# Shaping a helical minibinder against a Dyadobacter plastocyanin

The target is a plastocyanin, a member of a family of copper-containing electron carriers, from an unclassified Dyadobacter.

Target sequence: MNWPLRISLTIILLTADRNASHLIGYQNNPNTSSFVANHVVEVRQMAFVPSSITVRKGERVTFINRDIVRHDITEEKKAWQSRPLGTGKSWTFTVMRSADYYCSIHPVMKGKITVK

Its site consists mostly of loops, which present the hydrophobic Met46, Ile68, Val69 and Ile105 among charged residues such as Asp67, Arg70, Arg83 and Lys89. The binder began as a three-helix design of 75 residues, which also served as the first running best.

Starting binder: DNDDIYEAAKEFAEKHFDDNAPYTLETQLKDVIAELEFLAEHIEKAIKKGNTKRVEYLSRKYTAHFEEYKRLVNA

Here is the predicted structure of the unmutated complex.
Amino acid sequence: MNWPLRISLTIILLTADRNASHLIGYQNNPNTSSFVANHVVEVRQMAFVPSSITVRKGERVTFINRDIVRHDITEEKKAWQSRPLGTGKSWTFTVMRSADYYCSIHPVMKGKITVK
Amino acid sequence: DNDDIYEAAKEFAEKHFDDNAPYTLETQLKDVIAELEFLAEHIEKAIKKGNTKRVEYLSRKYTAHFEEYKRLVNA
């Protein structure tokens, strides 16, 4: 049995449990087949997974820390930066331009977002 | 199998990291030391159980965190 299905359910429930009113309070957009967290990047095994994604301008990316140590997500020129994320925490932001990013705690960890 | 260490790490992070604390050199050092201690505890447990895959897994993270500790001490 594939473990990602169980993990995905757990994340949705936890997010819905505490952040559901905040996510619901943002915008109910019935014309969109995908909602806010359409692009998920897991932070695990000292890596961003996937390490490269392509999105449209204005779409969102959610980083989820699936590692047992803290990580952050830092744009290479520091145009944006998450707080350090503890195990199980997530961070979501709206992508307006292509970016190269890394973990400032573990600088060998690199990722890329391309806006098409 | 790694679900138990992941859940322990979630609980550890919730108890030991303050999302609102300033990210100063002092705070960064305290946090890295706390993570090294957490990793060392679980490495010892994995050694006692003969779980060599977990020992390797945790040791890689310990090494990476020890490099961060060295960078912070030399800052």
């Amino acid at each position: 049995m594939n473990w990602p299905l169980r993990i995905s359910l757990t994340i949705i429930l936890l997010t819905a449990d505490r952040n559901a009113s905040h996510l619901i309070g943002y915008q109910n957009n019935p014309n969109t087949s995908s909602f806010v967290a359409n692009h998920v990047v897991e932070v695990r095994q000292m890596a961003f997974v996937p390490s490269s994604i392509t999105v449209r301008k204005g779409e969102r990316v959610t980083f989820i820390n699936r590692d047992i140590v803290r990580h952050d997500i830092t744009e290479e020129k520091k145009a944006w930066q998450s707080r350090p994320l503890g195990t199980g925490k997530s961070w979501t932001f709206t992508v307006m331009r292509s970016a190269d990013y890394y973990c400032s705690i573990h600088p060998v960890m690199k990722g890329k977002i391309t806006v098409k | 199998d790694n679900d138990d260490i992941y859940e322990a790490a979630k609980e550890f992070a919730e108890k030991h990291f303050d999302d609102n604390a300033p990210y100063t050199l002092e705070t960064q050092l305290k946090d890295v030391i706390a993570e090294l201690e957490f990793l060392a505890e679980h490495i010892e447990k994995a050694i006692k159980k003969g779980n060599t895959k977990r020992v390797e897994y945790l040791s890689r993270k310990y090494t990476a965190h020890f490099e961060e500790y060295k960078r912070l001490v030399n800052a």

Every structure and outcome here was computed, and nothing was measured. Replacements were always in the binder, and the partners they touched belong to the target.

## The helical face opposite Ile68 and Arg70

The first mutant had tyrosine in place of Ala9, which lay against the target's Ile68 and Thr87, and phenylalanine in place of Glu68, which touched Ile105. Predicted affinity fell. No reliable bound arrangement emerged, so neither ring could be blamed individually.

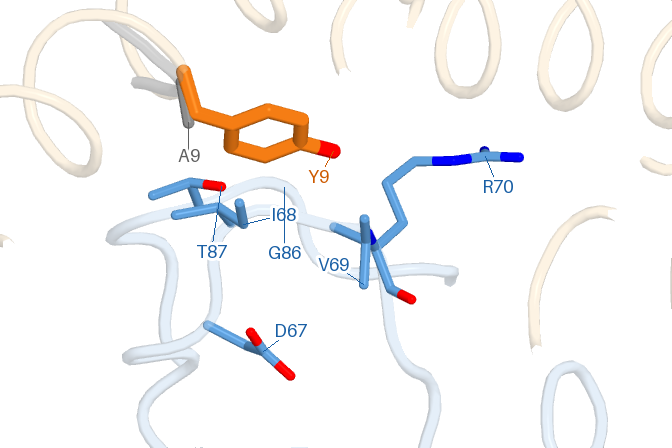
Tyrosine in place of Ala9, overlaid on the earlier pose near Ile68 and Thr87, with the old side chain gray, the new one orange and target residues blue. Only one of the repeated predictions is pictured each time, with dashes for its possible hydrogen bonds; the text counts only contacts that most of the models share.

Next came valine in place of Glu35 and leucine in place of His65. Both originals touched Val69; the glutamate also held Arg70 by a salt bridge and a backbone hydrogen bond, while the histidine hydrogen-bonded to His106. This form was predicted to perform far worse than the running best. Its placement was uncertain, perhaps because neither hydrophobic side chain could supply those polar bonds.

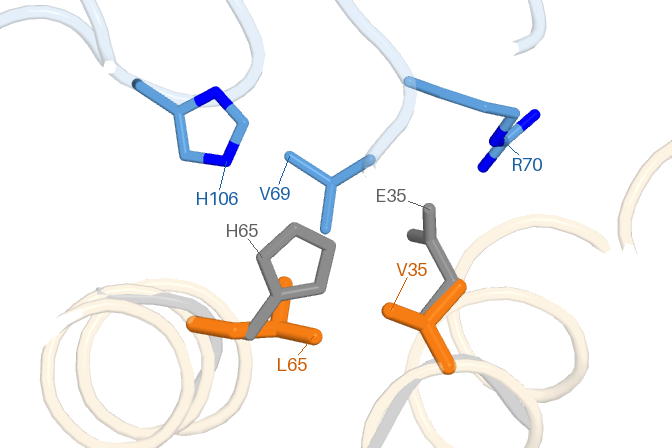
Valine and leucine in place of Glu35 and His65, overlaid on the earlier pose by Val69, Arg70 and His106.

Arginine was tried in place of Tyr6, whose ring rested on Arg66 and Thr87. Modelled engagement of the target waned sharply. The binder found no dependable position, possibly because the new positive charge was repelled by Arg66.

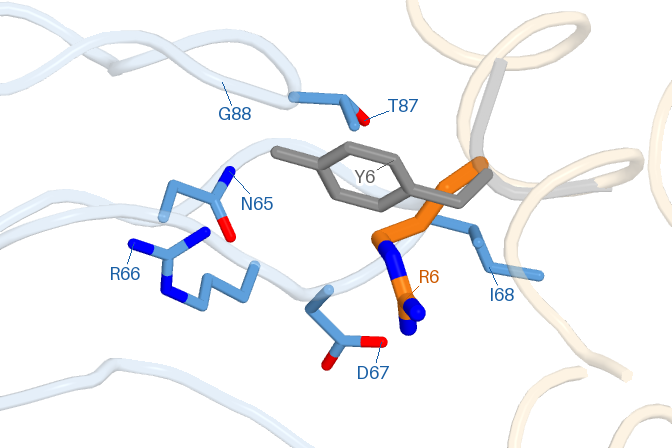
Arginine in place of Tyr6, near Arg66 and Thr87.

## Helix 3 and its neighbours

Tyrosine went in place of Lys61, which formed a salt bridge with Asp67 and touched Ile68. The binder was expected to bind much more tightly, and this became the running best. The ring met Met46, Asp67, Ile68 and Val69, and the tyrosine hydrogen-bonded to Asp67. Covering a hydrophobic patch while keeping a polar link probably outweighed the lost salt bridge.

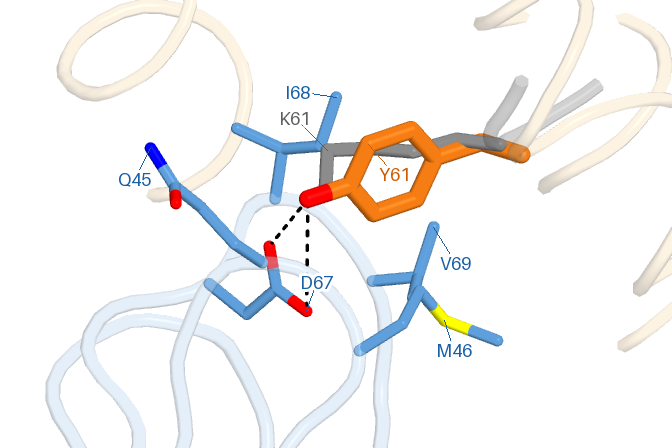
Tyrosine in place of Lys61, among Met46, Asp67, Ile68 and Val69.

Asparagine in place of Lys10, which touched Thr87, was paired with tyrosine in place of Asp31, a salt-bridge partner of Arg70. Computed affinity dropped. Asn10 added a hydrogen bond to the Thr87 backbone, while Tyr31 still touched Arg70 without countering its charge, one possible source of the loss.

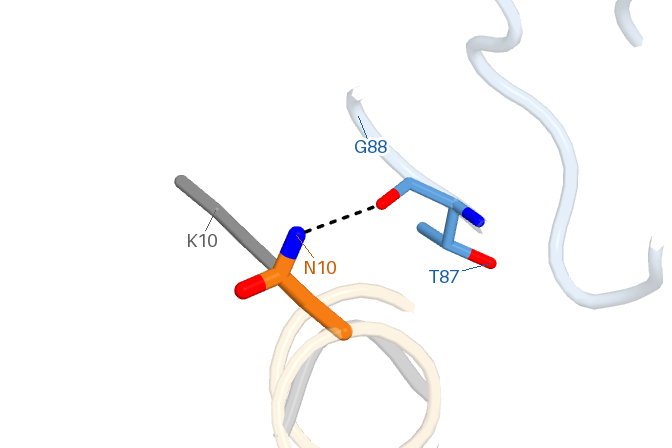
Asparagine in place of Lys10, beside Thr87 and Gly88.

Another mutant combined arginine in place of Lys10, beside Thr87, with histidine in place of Tyr61, on the Met46 patch. It was predicted to perform on a par with the running best, which was kept. Arg10 still touched Thr87. His61 reached Met46 and Val69 and hydrogen-bonded to His106, while the binder's Tyr57 took over the bond to Asp67, which may have compensated.

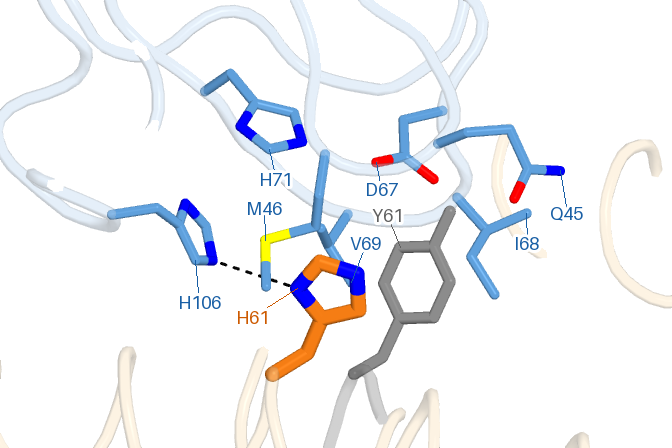
Histidine in place of Tyr61, near Met46, Val69 and His106.

Glutamate was then put in place of Tyr6, the ring against Arg66 and Thr87. Predicted engagement weakened greatly. Glu6 only grazed Ile68 and Thr87 and made no salt bridge with Arg66, although the binder's Tyr61 gained a bond to the Gln45 backbone. Either charge thus seemed a poor substitute for the ring.

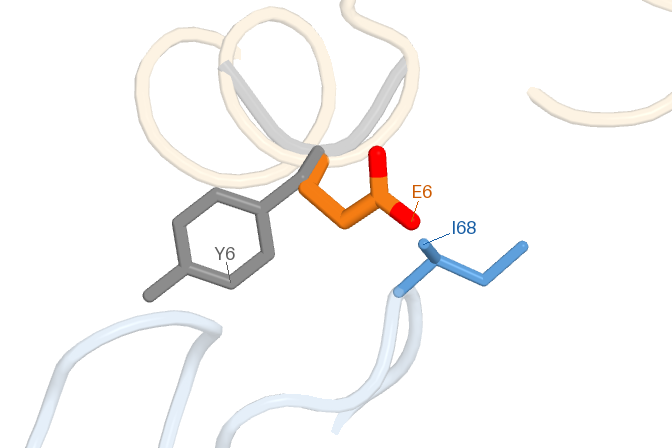
Glutamate in place of Tyr6, near Ile68.

Phenylalanine in place of Tyr57, which touched Ile68, came with serine in place of His65, which contacted Val69 and hydrogen-bonded to His106. Much tighter binding was expected, and both were carried forward in the new running best. Phe57 merely brushed Ile68, and Ser65 did the same with Val69. The target's Arg70 gained a salt bridge to the binder's Glu68, while losing one to Asp31 and some contact with Glu35. Relief of crowding is conceivable, but the contacts did not clearly explain the gain.

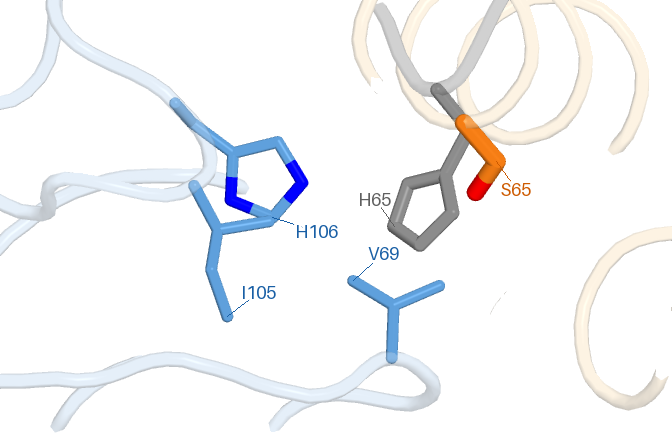
Serine in place of His65, near Val69, Ile105 and His106.

## The binder's loop and the helices around it

Alanine was tested in place of Asp19, which made a backbone hydrogen bond to Arg83 and a salt bridge with Lys89. Predicted affinity held steady, leaving the running best unchanged. Ala19 only skimmed Arg83, suggesting that the bridge contributed little.

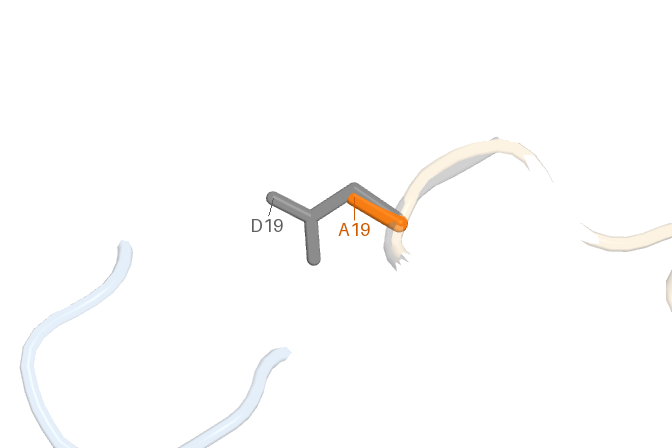
Alanine in place of Asp19, with no target residue close enough to draw.

Lysine went in place of Glu35, the partner of Val69 and Arg70. This form fared far worse than the running best in the prediction. Lys35 still touched Val69 but put a positive charge beside Arg70, the likely cause. The binder's Asp31 regained its bridge to Arg70, yet Ala13, Ala21 and Tyr23 lost links to the target's Gly86, Arg83 and Asp72, respectively.

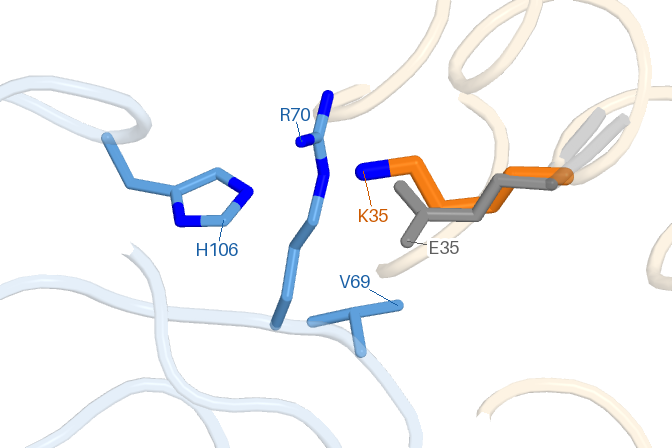
Lysine in place of Glu35, beside Val69 and Arg70.

Proline in place of Ala13, which sat against Gly86, accompanied leucine in place of Tyr61, the ring bonded to Asp67. Modelled engagement waned steeply. Pro13 still met Gly86, and Leu61 kept the hydrophobic contacts but lost Asp67. Elsewhere in the binder, Glu14 took Lys89 from Asp19, Leu39 met Val69, and Tyr23 lost its bond to Asp72. Proline strain in helix 1, the missing tyrosine or both could have been responsible.

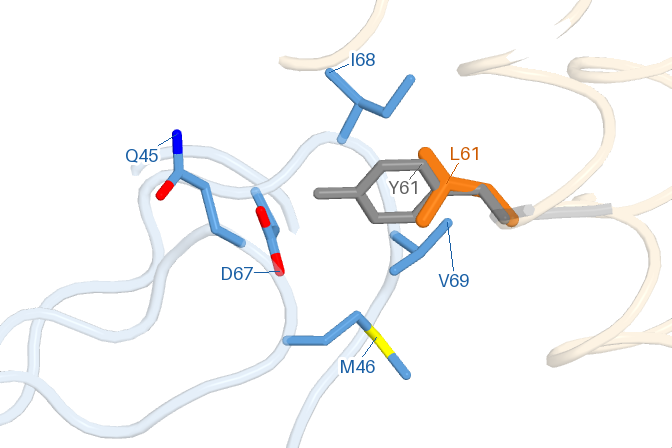
Leucine in place of Tyr61, among Met46, Asp67, Ile68 and Val69.

With aspartate in place of Phe17, which leaned on Arg70, the binder was expected to bind about as tightly, and the replacement was not kept. Asp17 hydrogen-bonded to the Gly86 backbone, the binder's Asp18 made a backbone bond to Arg83, and Asp19 lost Lys89. The loop apparently traded contacts of similar worth.

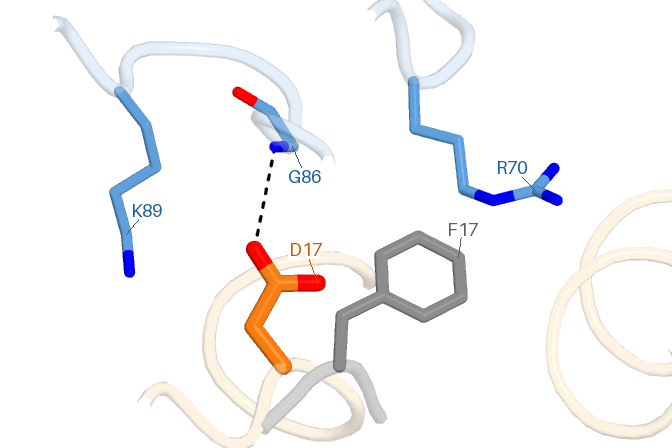
Aspartate in place of Phe17, near Arg70, Gly86 and Lys89.

Leucine in place of Ala9, against Ile68 and Thr87, was joined by tyrosine in place of Ala21, whose backbone bonded to Arg83. Computed affinity fell a long way. Leu9 kept both neighbours, but the binder shifted, Tyr21 found no lasting partner, and the binder's Ile5 left Ile68. Added bulk at either position may have displaced it.

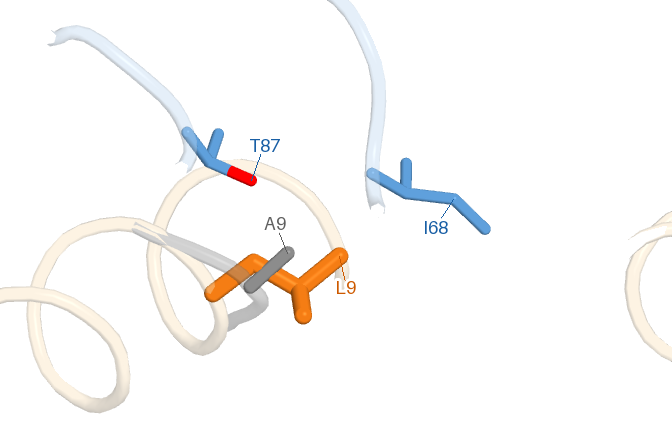
Leucine in place of Ala9, by Ile68 and Thr87.

Aspartate then stood in place of Asn2, which had no stable contact, and tyrosine in place of Phe57, which grazed Ile68. Predicted performance matched the running best, which stayed. Contacts at both positions were unchanged, hinting that Ser65 had mattered more than Phe57 in the earlier gain.

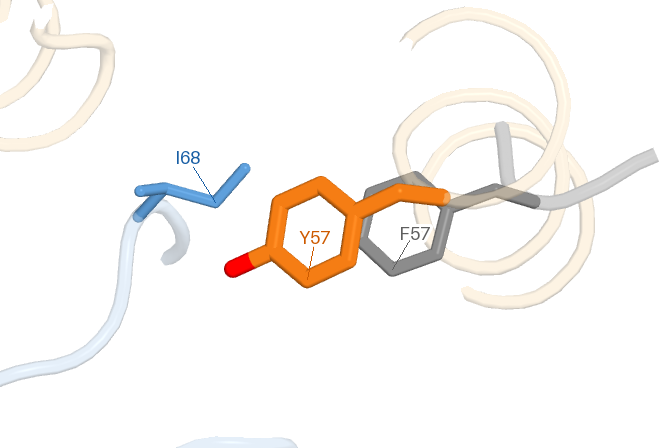
Tyrosine in place of Phe57, near Ile68.

Tryptophan in place of Asp19, the partner of Arg83 and Lys89, came with phenylalanine in place of Leu39, which brushed Ile68 and Val69. Modelled engagement declined. Trp19 kept the backbone bond and spread over Pro84, Leu85, Gly86 and Lys89. Phe39 pressed against Ile68 and Val69, and the binder's Glu35 lay closer against Arg70. The whole binder moved, however, so the extra contact may have cost it a better fit.

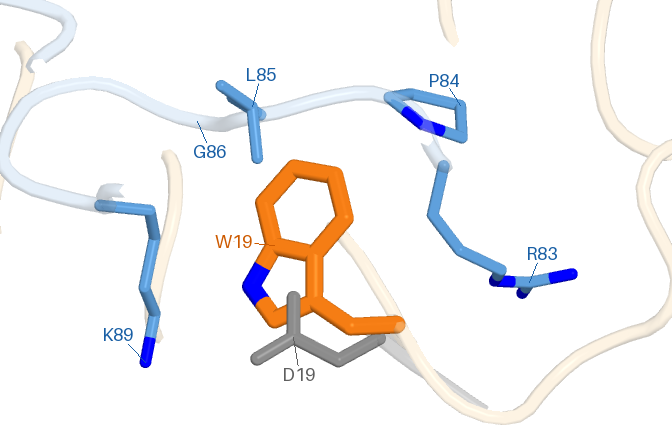
Tryptophan in place of Asp19, along Arg83 to Gly86 and Lys89.

Tyrosine in place of Phe17, against Arg70, was combined with alanine in place of Asp19, bridged to Lys89. Binding was expected to be about as tight, and neither was adopted. Tyr17 stayed on Arg70 and Ala19 kept the backbone bond to Arg83, again suggesting that the bridge was dispensable.

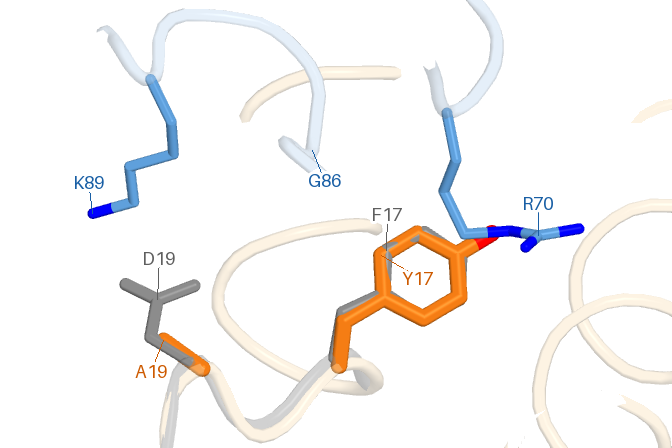
Tyrosine and alanine in place of Phe17 and Asp19, near Arg70, Gly86 and Lys89.

## Helix 1 beside Arg66

Asparagine was put in place of Tyr6, which lay on Arg66 and Thr87. Predicted affinity stayed level, and the running best remained. The binder shifted and Asn6 hydrogen-bonded to the Arg66 backbone, so a neutral polar group could apparently make up for the ring.

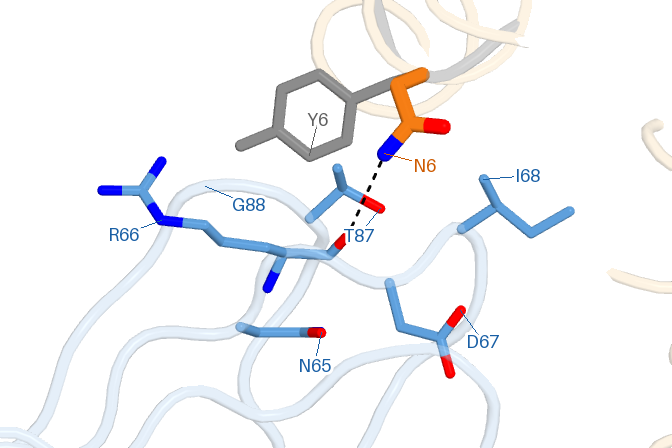
Asparagine in place of Tyr6, near Arg66 and Thr87.

Phenylalanine in place of Tyr6 removed only the hydroxyl from that same ring. This form was computed to perform on a par with the running best and was not kept. Phe6 held the contacts with Arg66 and Thr87, implying that the hydroxyl added little.

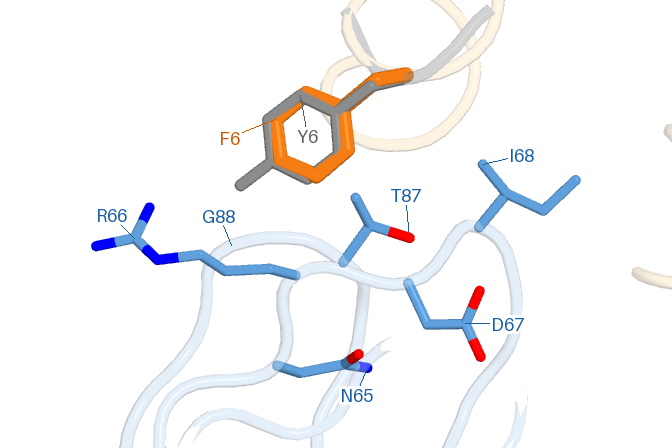
Phenylalanine in place of Tyr6, near Arg66 and Thr87.

## The whole interface

The best design overall carried Phe57, Tyr61 and Ser65. It was predicted to bind far better than the start, with a confidently modelled interface.

Final binder: DNDDIYEAAKEFAEKHFDDNAPYTLETQLKDVIAELEFLAEHIEKAIKKGNTKRVEFLSRYYTASFEEYKRLVNA

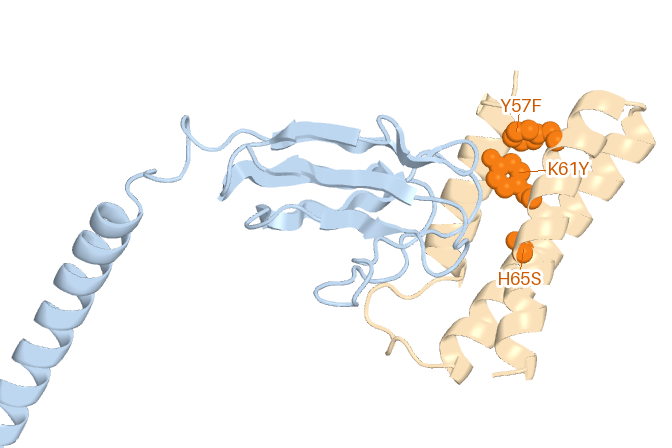
The final complex, with the target pale blue, the binder pale orange and side chains differing from the start as orange spheres.

The predictions favor a ring with a polar group at binder position 61, covering the target's Met46 and Val69. Tyrosine gave the clearest single gain, and histidine held level in a double mutant. They also favor glutamate at 35 facing Arg70, an uncharged residue at 6 and, more tentatively, a small serine at 65. Binder loop positions 17 and 19 appeared tolerant, and the link from 19 to Arg83 ran through the backbone.

The predictions argue against positive charge at 35 and against arginine or glutamate at 6. Bulky residues at 9, 19, 21 or 39, proline at 13, leucine at 61 and loss of the acid at 31 also warrant caution, although each was seen to fare poorly only alongside another replacement.